Q: I have an antibody Fv designed against a homeodomain-like domain-containing protein from Bacilli. How does it sit?

Target: MFPYRLILELQGEEERSLRSIAAMTHHSRQKVTEVIRLAEKRGLKCPLDEEMTDPWIEDFLYPEKKLEASGRHVIDFDYYRKMMPT

Starting design: VH: EVQLQQSGPELVKPGASVKMSCKASGYISADMLINWVKQSHGKSLEWIGRILPILGLTFYNQKFKGKATLTVDKSSRTAHMELRSLTSADSALYFCVRMPDPDDDEPTYWGQGTTVTVSS VL: DILLTQSPAILSVSPGERVSFSCRASQSVRKYLHWYQQRTNGSPRLVIKYASTLESGIPSRFSGSGSGTDFTLSINSVESEDIADYYCQQNHQSYYTFGGGTKLEIK

This is the structural model for those sequences.
């Protein structure tokens, strides 16, 4: 499982650099930055509740990924993405 | 244009529960978040919690855990907040809100508010 | 919790005057500080986001400044339509908080 919680805690509680976090977690700086930025956008910041496990965080940051895994049709997904005015 | 439409005013007795609604009047994004805010009569605003409607994921201000429950009805595309064990302290104006986004892609919207009055 | 203290509670000014609203945070919120206007019987409306960014549709007489703990909302020439309550709000943490508000009156 991608280490979402660890990344957010290293950034928010230990205030480590993006370079350090990427090295410690063995993930690209680009991916680490993406996760941190998306969490900030959606108001998911430290301290984190105990219920916020890596699966919970993945669903919260990437809900479309959960919908695709459930076999939902692309059209249903587009409805949730706020599209097409009349 | 997206608007947040809230249900009408509620007059309820102490000890009861009330459930109010919030519905977006257009298409919504998969990553849309709905926040709920309490405004006590002419006073400061308090954040209650937020919900990700597409998955029903929530988290709350600790002050409102046990008082407020945020849910979503996916079939009607409607968010709800339920307040339980009502007291006069719960008498307030309640808003559903889309708060500012760091990326500036989505405008901020406040519902018109739902007034809850708790009286004996 | 990050406490936001707004002062003064009431600002009373003449039309055309410059007015400034103060918001002080109990700890740094960096730039994650927003200003709302709420007219009588209305919903709050975002005026300034991220300390200094003017929201679309808000008149250019409004401006914001500050970072860290001290923030200012300014109106450089007050008009009668600006009569409202003004609130600051932080989203530096997941646990959002609001200031107690400042009421703007016209003499």
């Amino acid at each position: 499982m991608f280490p979402y919680r660890l990344i957010l805690e290293l950034q928010g509680e230990e205030e480590r650099s993006l370079r350090s976090i990427a090295a410690m977690t063995h993930h690209s700086r680009q991916k680490v930055t993406e996760v941190i930025r998306l969490a900030e956008k959606r108001g998911l910041k430290c301290p984190l509740d105990e219920e916020m496990t890596d699966p919970w965080i993945e669903d919260f940051l990437y809900p479309e990924k959960k919908l695709e895994a459930s076999g939902r049709h692309v059209i249903d997904f587009d409805y949730y993405r706020k599209m097409m005015p009349t | 244009e997206v608007q947040l439409q809230q249900s009408g005013p509620e007059l309820v007795k102490p000890g009861a529960s009330v459930k109010m609604s919030c519905k977006a009047s257009g298409y919504i994004s998969a990553d849309m978040l709905i926040n709920w805010v309490k405004q006590s009569h002419g006073k400061s605003l308090e954040w209650i919690g937020r919900i990700l409607p597409i998955l029903g994921l929530t988290f709350y201000n600790q002050k409102f855990k046990g008082k407020a429950t945020l849910t979503v009805d996916k079939s009607s595309r409607t968010a709800h907040m339920e307040l339980r064990s009502l007291t006069s302290a719960d008498s307030a104006l309640y808003f559903c809100v889309r708060m500012p986004d760091p990326d500036d892609d989505e405008p901020t919207y406040w519902g018109q508010g739902t007034t809850v009055t708790v009286s004996s | 919790d990050i406490l936001l203290t707004q002062s003064p509670a009431i600002l009373s000014v003449s039309p055309g005057e410059r007015v400034s609203f103060s918001c002080r945070a109990s700890q740094s919120v960096r730039k994650y500080l927003h200003w709302y206007q709420q007219r009588t019987n209305g919903s709050p409306r975002l005026v300034i986001k991220y300390a200094s960014t003017l929201e679309s549709g808000i008149p250019s007489r409004f401006s914001g400044s500050g970072s860290g703990t001290d923030f200012t909302l300014s109106i450089n020439s007050v008009e009668s339509e600006d009569i409202a309550d003004y609130y600051c709000q932080q989203n530096h943490q997941s646990y959002y908080t609001f200031g107690g508000g400042t009421k703007l009156e016209i003499k």

A: Binder residues carry VH or VL here, and unprefixed ones are the target's, all numbered sequentially along each chain. VH CDR2 covers a helical patch including Trp56, Phe60, Pro63 and Leu67, while VH CDR1 reaches Tyr79 and Tyr80. VH CDR3 meets Lys41, and VL CDR3 hydrogen-bonds to the loop backbone at Gly43 and Lys45. Every structure and outcome is predicted, with no lab measurement.

Q: VH Ile54 touches Pro63, Leu67 and Tyr80, VH Pro102 touches Lys41, and VL His92 makes a backbone hydrogen bond to Lys45. Do VH Ile54Val, VH Pro102Val and VL His92Glu together strengthen or weaken the complex?

A: Neither, by prediction, so the starting design remains our reference, the best so far. VL Glu92 adds a salt bridge to Lys45 but sits near the like-charged Glu40, and VH Val54 keeps only Leu67. Gains and losses may cancel.

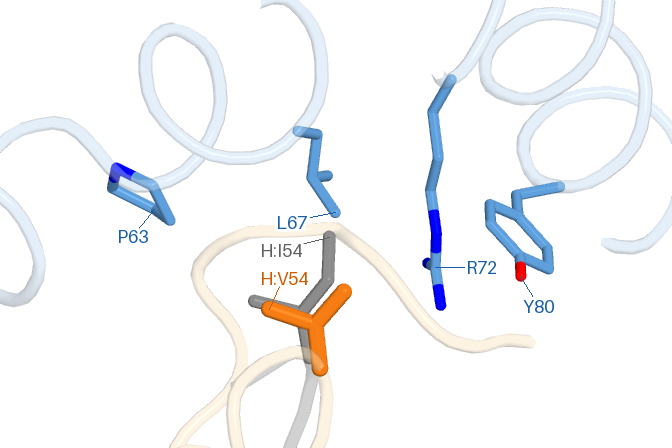
VH Ile54Val near Pro63, Leu67 and Tyr80, with the old side chain gray, the new orange and target residues blue. Each close-up shows one of several predicted models, with close polar atoms joined by dashes; the description keeps to bonds found in a majority of the models.

Q: VH Ile28 rests against Tyr80. Is the VH Ile28Val mutant a stronger binder?

A: No, it should bind about as well. Valine contacts Tyr79 instead, with a backbone hydrogen bond, apparently an even trade.

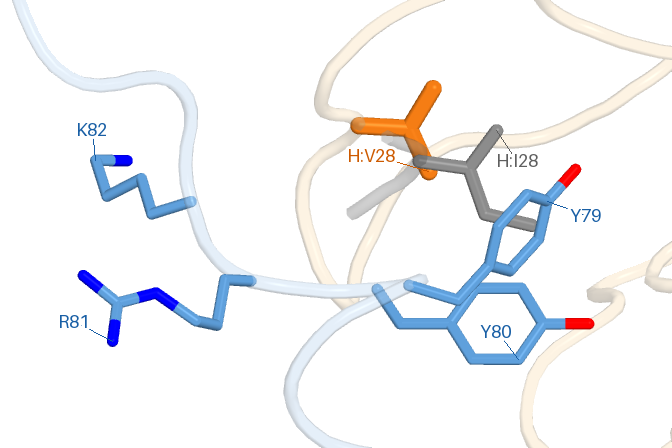
VH Ile28Val beside Tyr79 and Tyr80.

Q: VH Ala30 also touches Tyr80. Would you expect VH Ala30Ile to help engagement?

A: Yes, it should help, and this becomes the reference. Isoleucine keeps Tyr80, reaches Pro63, Glu64, Leu67, Val74 and Met83, and pairs backbones with Tyr79. It probably fills a largely hydrophobic space that alanine leaves open.

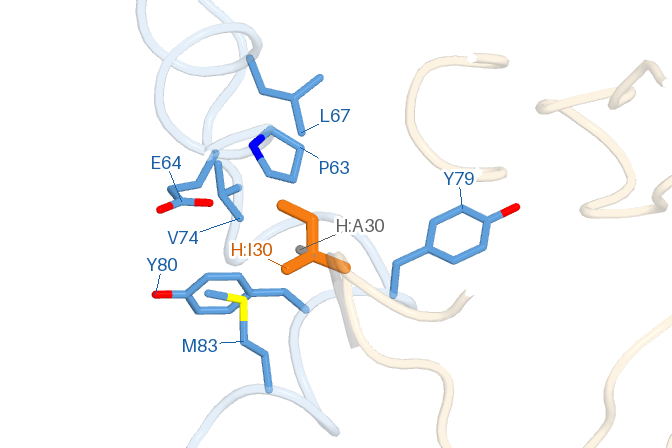
VH Ala30Ile among Pro63, Glu64, Leu67 and Tyr80.

Q: VH Ile30 occupies that space, VH Leu55 touches Asp59, Pro63, Lys66 and Leu67, and VH Arg98 lies near Lys82. Tell me if combining VH Ile30Phe, Leu55Gly and Arg98Ser compromises binding.

A: Yes, predicted binding is badly compromised, and no reliable placement emerges. Crowding by phenylalanine or losing the leucine's contacts could contribute, but no single mutation can be blamed.

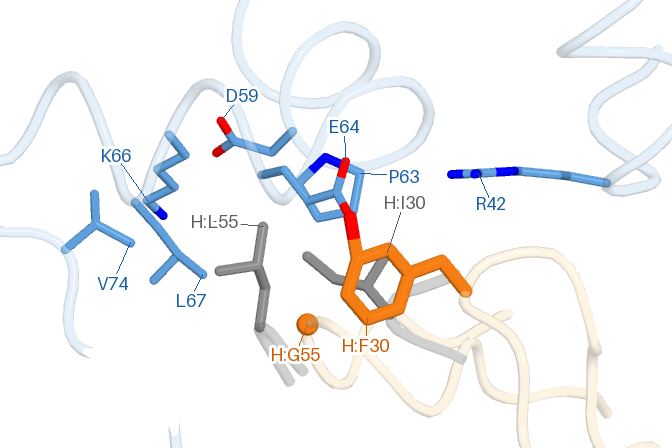
VH Ile30Phe and Leu55Gly near Asp59, Pro63, Lys66 and Leu67.

Q: VH Asp103 lies against Lys41. What does VH Asp103Ala do to affinity?

A: It reduces predicted affinity and leaves the binding geometry uncertain. A negative charge near that lysine is probably useful.

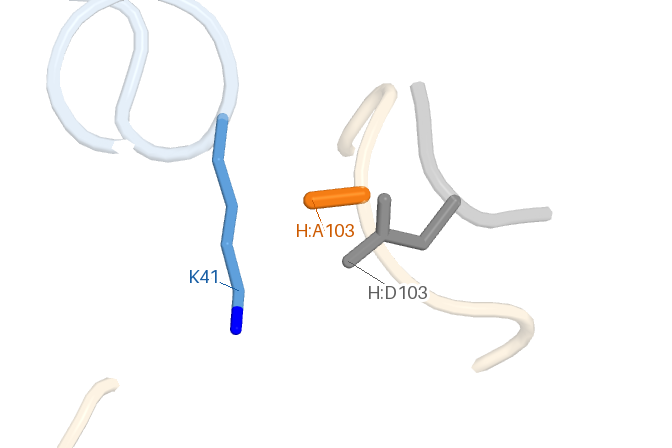
VH Asp103Ala beside Lys41.

Q: VH Ile28 now touches Tyr79, VH Pro53 has no consistent partner, and VL Asn91 bonds to Lys45 through its backbone. Do VH Ile28Val, VH Pro53Leu and VL Asn91Ser strengthen or weaken the complex?

A: They strengthen the modelled complex, and all three join the reference. The valine only grazes Tyr79 and Tyr80, the leucine has no lasting contact, and the serine keeps the bond. VH Lys74 and VH Arg98 no longer sit near Arg72 and Lys82, which may ease repulsion, but the credit cannot be divided.

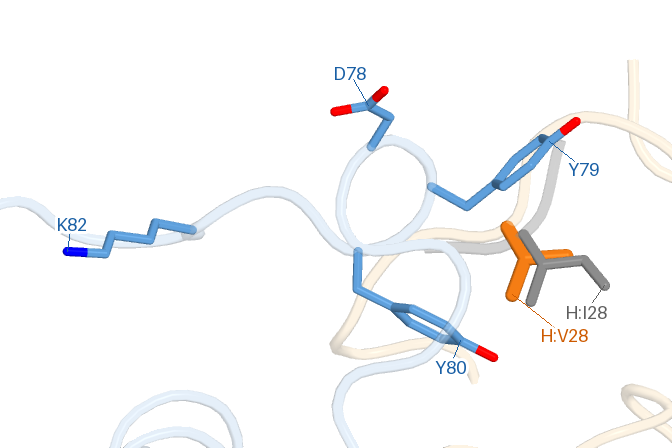
VH Ile28Val near Tyr79, Tyr80 and Lys82.

Q: VH Ile54 sits against Pro63 and Leu67. Is the VH Ile54Arg mutant a stronger binder?

A: No, it is predicted to be far weaker, with no dependable bound arrangement. A long, charged side chain probably suits this nonpolar patch poorly.

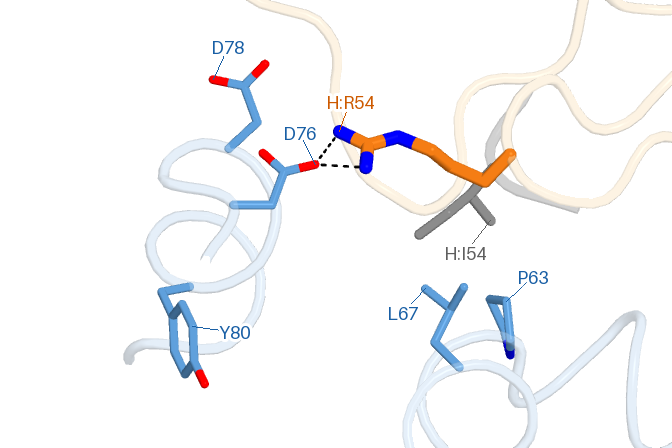
VH Ile54Arg near Pro63 and Leu67.

Q: VH Leu33 touches Arg42 and Phe60. Would you expect VH Leu33Phe to help?

A: No, it should hinder engagement. The ring keeps only Phe60, while VH Leu52 loses Phe60 and VH Asp31 loses a salt bridge to Lys41. The added bulk may displace its neighbours.

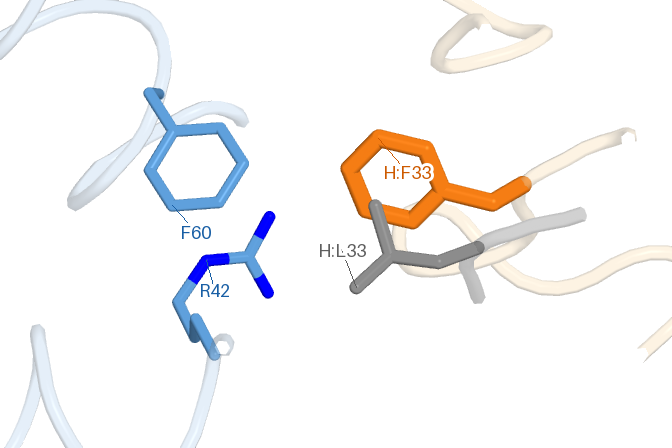
VH Leu33Phe beside Arg42 and Phe60.

Q: Back at VH Ile54, against Pro63 and Leu67, tell me if VH Ile54Glu compromises binding.

A: Yes, computed binding suffers. Glutamate retains only Leu67, and VH Ile30 loses Tyr80. Taken with arginine, this suggests that either charge is unwelcome here.

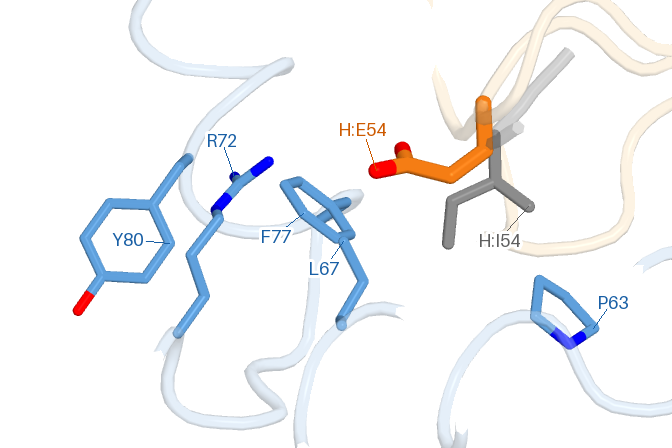
VH Ile54Glu near Pro63, Leu67 and Tyr80.

Q: VL Ser94 hydrogen-bonds to the backbone of Gly43 and Lys45. What does VL Ser94Asp do to affinity?

A: Expected affinity falls sharply, and the binder cannot be placed with confidence. Serine's hydroxyl can donate a hydrogen bond to a backbone carbonyl, whereas aspartate would probably be repelled.

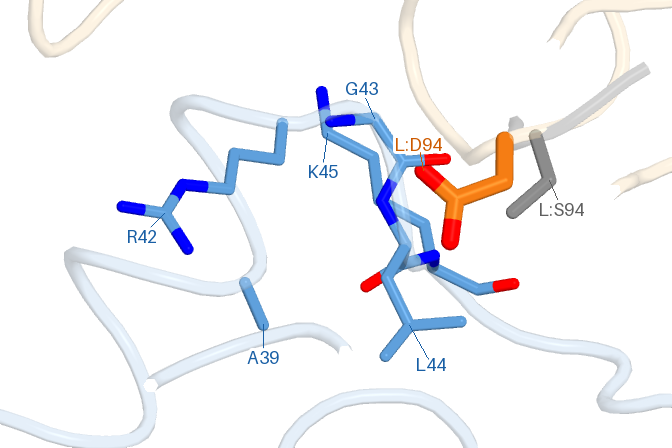
VL Ser94Asp near Gly43 and Lys45, with the mutant laid onto the earlier design's pose.

Q: VH Ile30 now contacts Pro63, Glu64, Tyr80 and Met83. Does reverting with VH Ile30Ala strengthen or weaken the complex?

A: It weakens the predicted complex. Alanine holds no stable contact, and VH Leu57 loses Trp56, supporting the idea that this space needs filling.

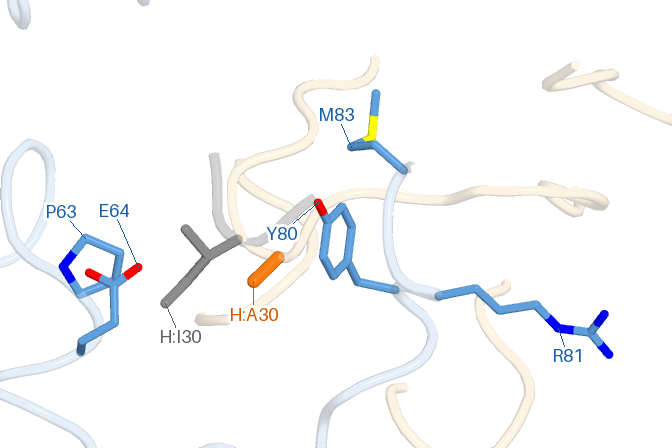
VH Ile30Ala among Pro63, Glu64, Tyr80 and Met83.

Q: VH Asp31 forms salt bridges with Lys41 and Arg42. Is the VH Asp31Thr mutant a stronger binder?

A: Yes, stronger by prediction, and it becomes the reference. Threonine lies against Arg42 without either bridge, while VL Arg30 gains one with Glu40. Several other contacts disappear, so the contacts do not clearly explain the gain.

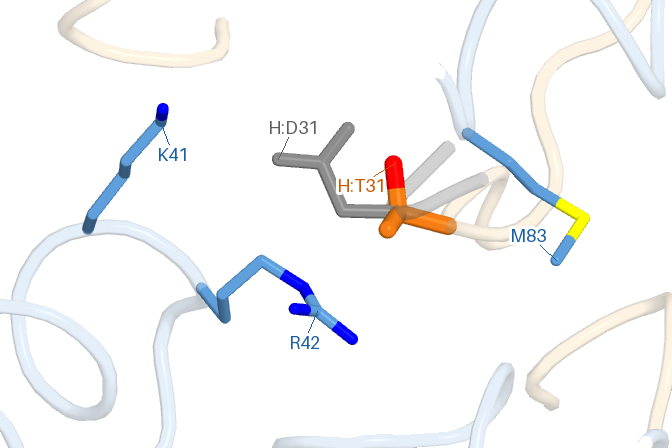
VH Asp31Thr beside Lys41 and Arg42.

Q: VH Leu52 just brushes Phe60. Would you expect VH Leu52Ile to help?

A: No, it should hinder engagement severely, leaving no trustworthy pose. So light a contact does not explain that; branching nearer the backbone may disturb the loop.

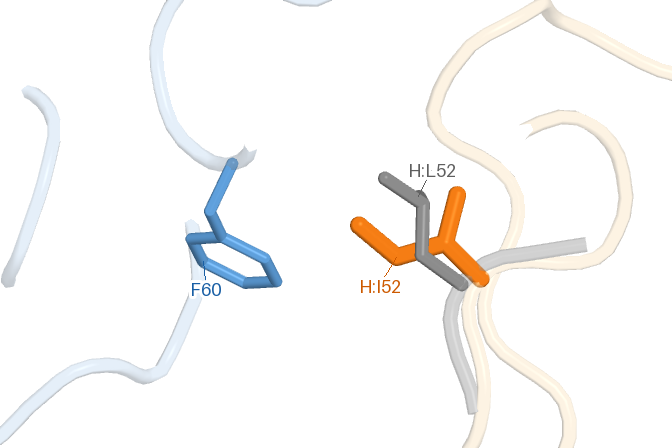
VH Leu52Ile near Phe60, with the mutant laid onto the earlier design's pose.

Q: VH Ile30 currently touches Pro63, Glu64 and Leu67. Tell me if VH Ile30Trp compromises binding.

A: Yes, modelled binding is weaker. Tryptophan reaches Phe77 and Tyr80 but gives up Pro63. Fit seems to matter more than sheer size.

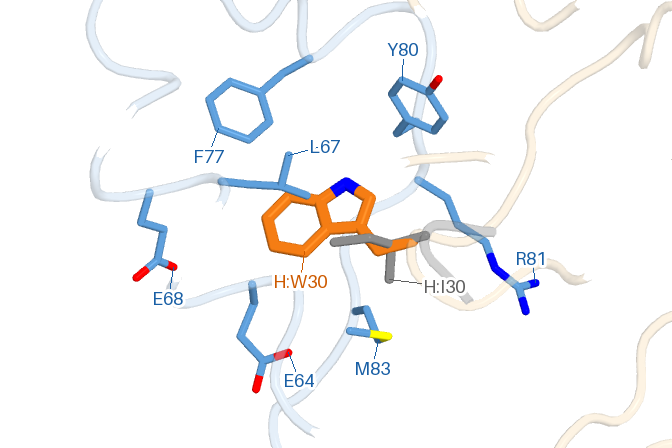
VH Ile30Trp among Glu64, Leu67, Phe77 and Tyr80.

Q: VH Pro102 rests on Lys41. What does VH Pro102Val alone do to affinity?

A: It raises predicted affinity and enters the reference. Valine only skims Lys41 and Arg42, but VH Asp101 and VH Asp103 gain backbone-to-backbone hydrogen bonds with Gly43 and Lys41, as VL Ser94 lets go of Gly43. Removing proline may let the loop settle. The earlier neutral mutant containing it had other mutations and a different background.

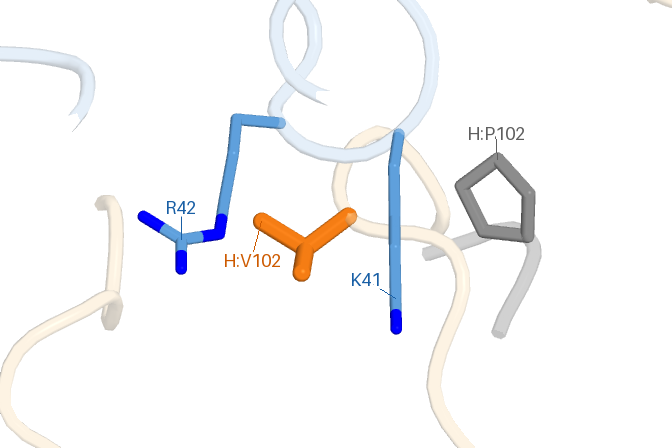
VH Pro102Val near Lys41 and Arg42, with the old binder laid onto the new pose.

Q: VH Ile54 now touches Leu67 and Phe77. Does VH Ile54Val alone strengthen or weaken the complex?

A: It is expected to do neither, so the reference stands. Valine keeps Leu67 and swaps Phe77 for Tyr80. A smaller nonpolar side chain seems sufficient.

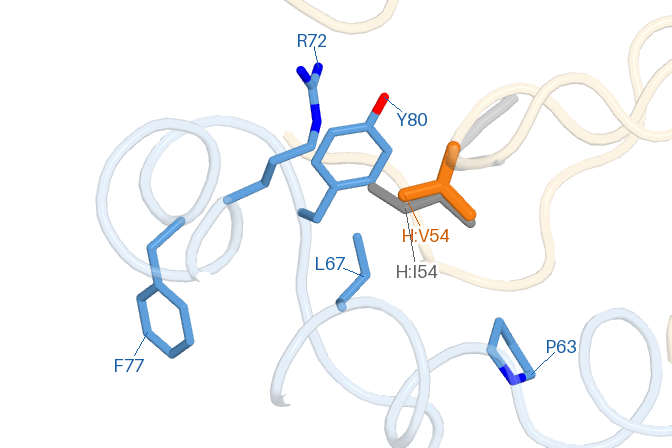
VH Ile54Val near Leu67, Phe77 and Tyr80.

Q: VH Tyr27 makes glancing contact with Tyr80. Is the VH Tyr27Glu mutant a stronger binder?

A: No, it should bind about as well, and it is not kept. Glutamate finds no regular partner, suggesting that this position is now peripheral.

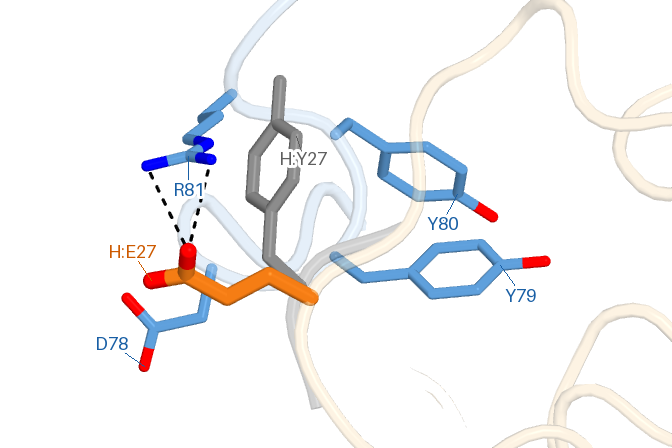
VH Tyr27Glu near Tyr79 and Tyr80.

Q: VH Leu57 lies against Trp56, Asp59 and Phe60. Would you expect VH Leu57Ile to help?

A: No, it should greatly hinder engagement. Isoleucine touches the same residues, but VH Asp101 and VH Asp103 lose their backbone bonds, and VL Gln93 loses Pro47. The altered branching may shift how the whole Fv sits.

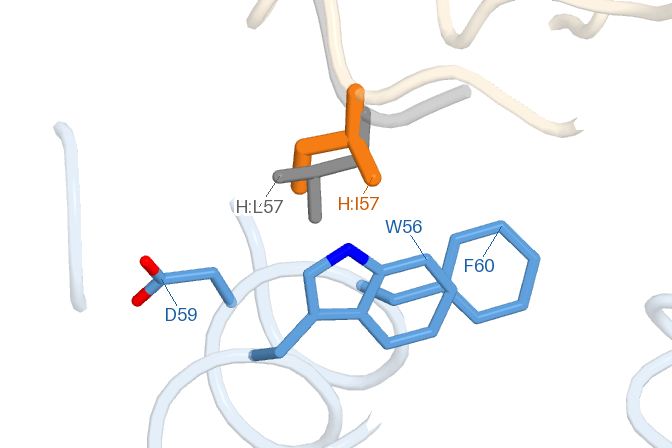
VH Leu57Ile against Trp56, Asp59 and Phe60.

Q: Which design is best overall?

A: The one carrying VH Ile28Val, Ala30Ile, Asp31Thr, Pro53Leu and Pro102Val with VL Asn91Ser. Its interface is confidently modelled, and it is predicted to bind far better than the start.

Final design: VH: EVQLQQSGPELVKPGASVKMSCKASGYVSITMLINWVKQSHGKSLEWIGRILLILGLTFYNQKFKGKATLTVDKSSRTAHMELRSLTSADSALYFCVRMPDVDDDEPTYWGQGTTVTVSS VL: DILLTQSPAILSVSPGERVSFSCRASQSVRKYLHWYQQRTNGSPRLVIKYASTLESGIPSRFSGSGSGTDFTLSINSVESEDIADYYCQQSHQSYYTFGGGTKLEIK

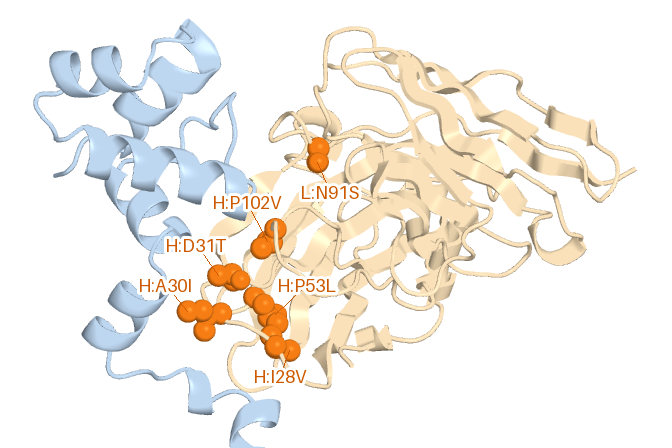
The final complex, with the target pale blue, the binder pale orange and side chains that differ from the start as orange spheres.

Q: What does this target want from a binder?

A: On its helical patch, the predictions favor aliphatic side chains of particular shapes: isoleucine at VH 30, leucine at VH 33, 52 and 57, and isoleucine or valine at VH 54. Along Lys41 to Lys45, they favor VH Thr31, the acidic VH Asp103, the small hydroxyl of VL Ser94, and VH Val102, whose neighbours bond to the target's backbone.

They disfavor charge at VH 54, aspartate at VL 94, alanine at VH 30 or 103, and aromatic bulk at VH 30 or 33. Even the seemingly mild change from leucine to isoleucine is predicted to be very costly at VH 52 and 57.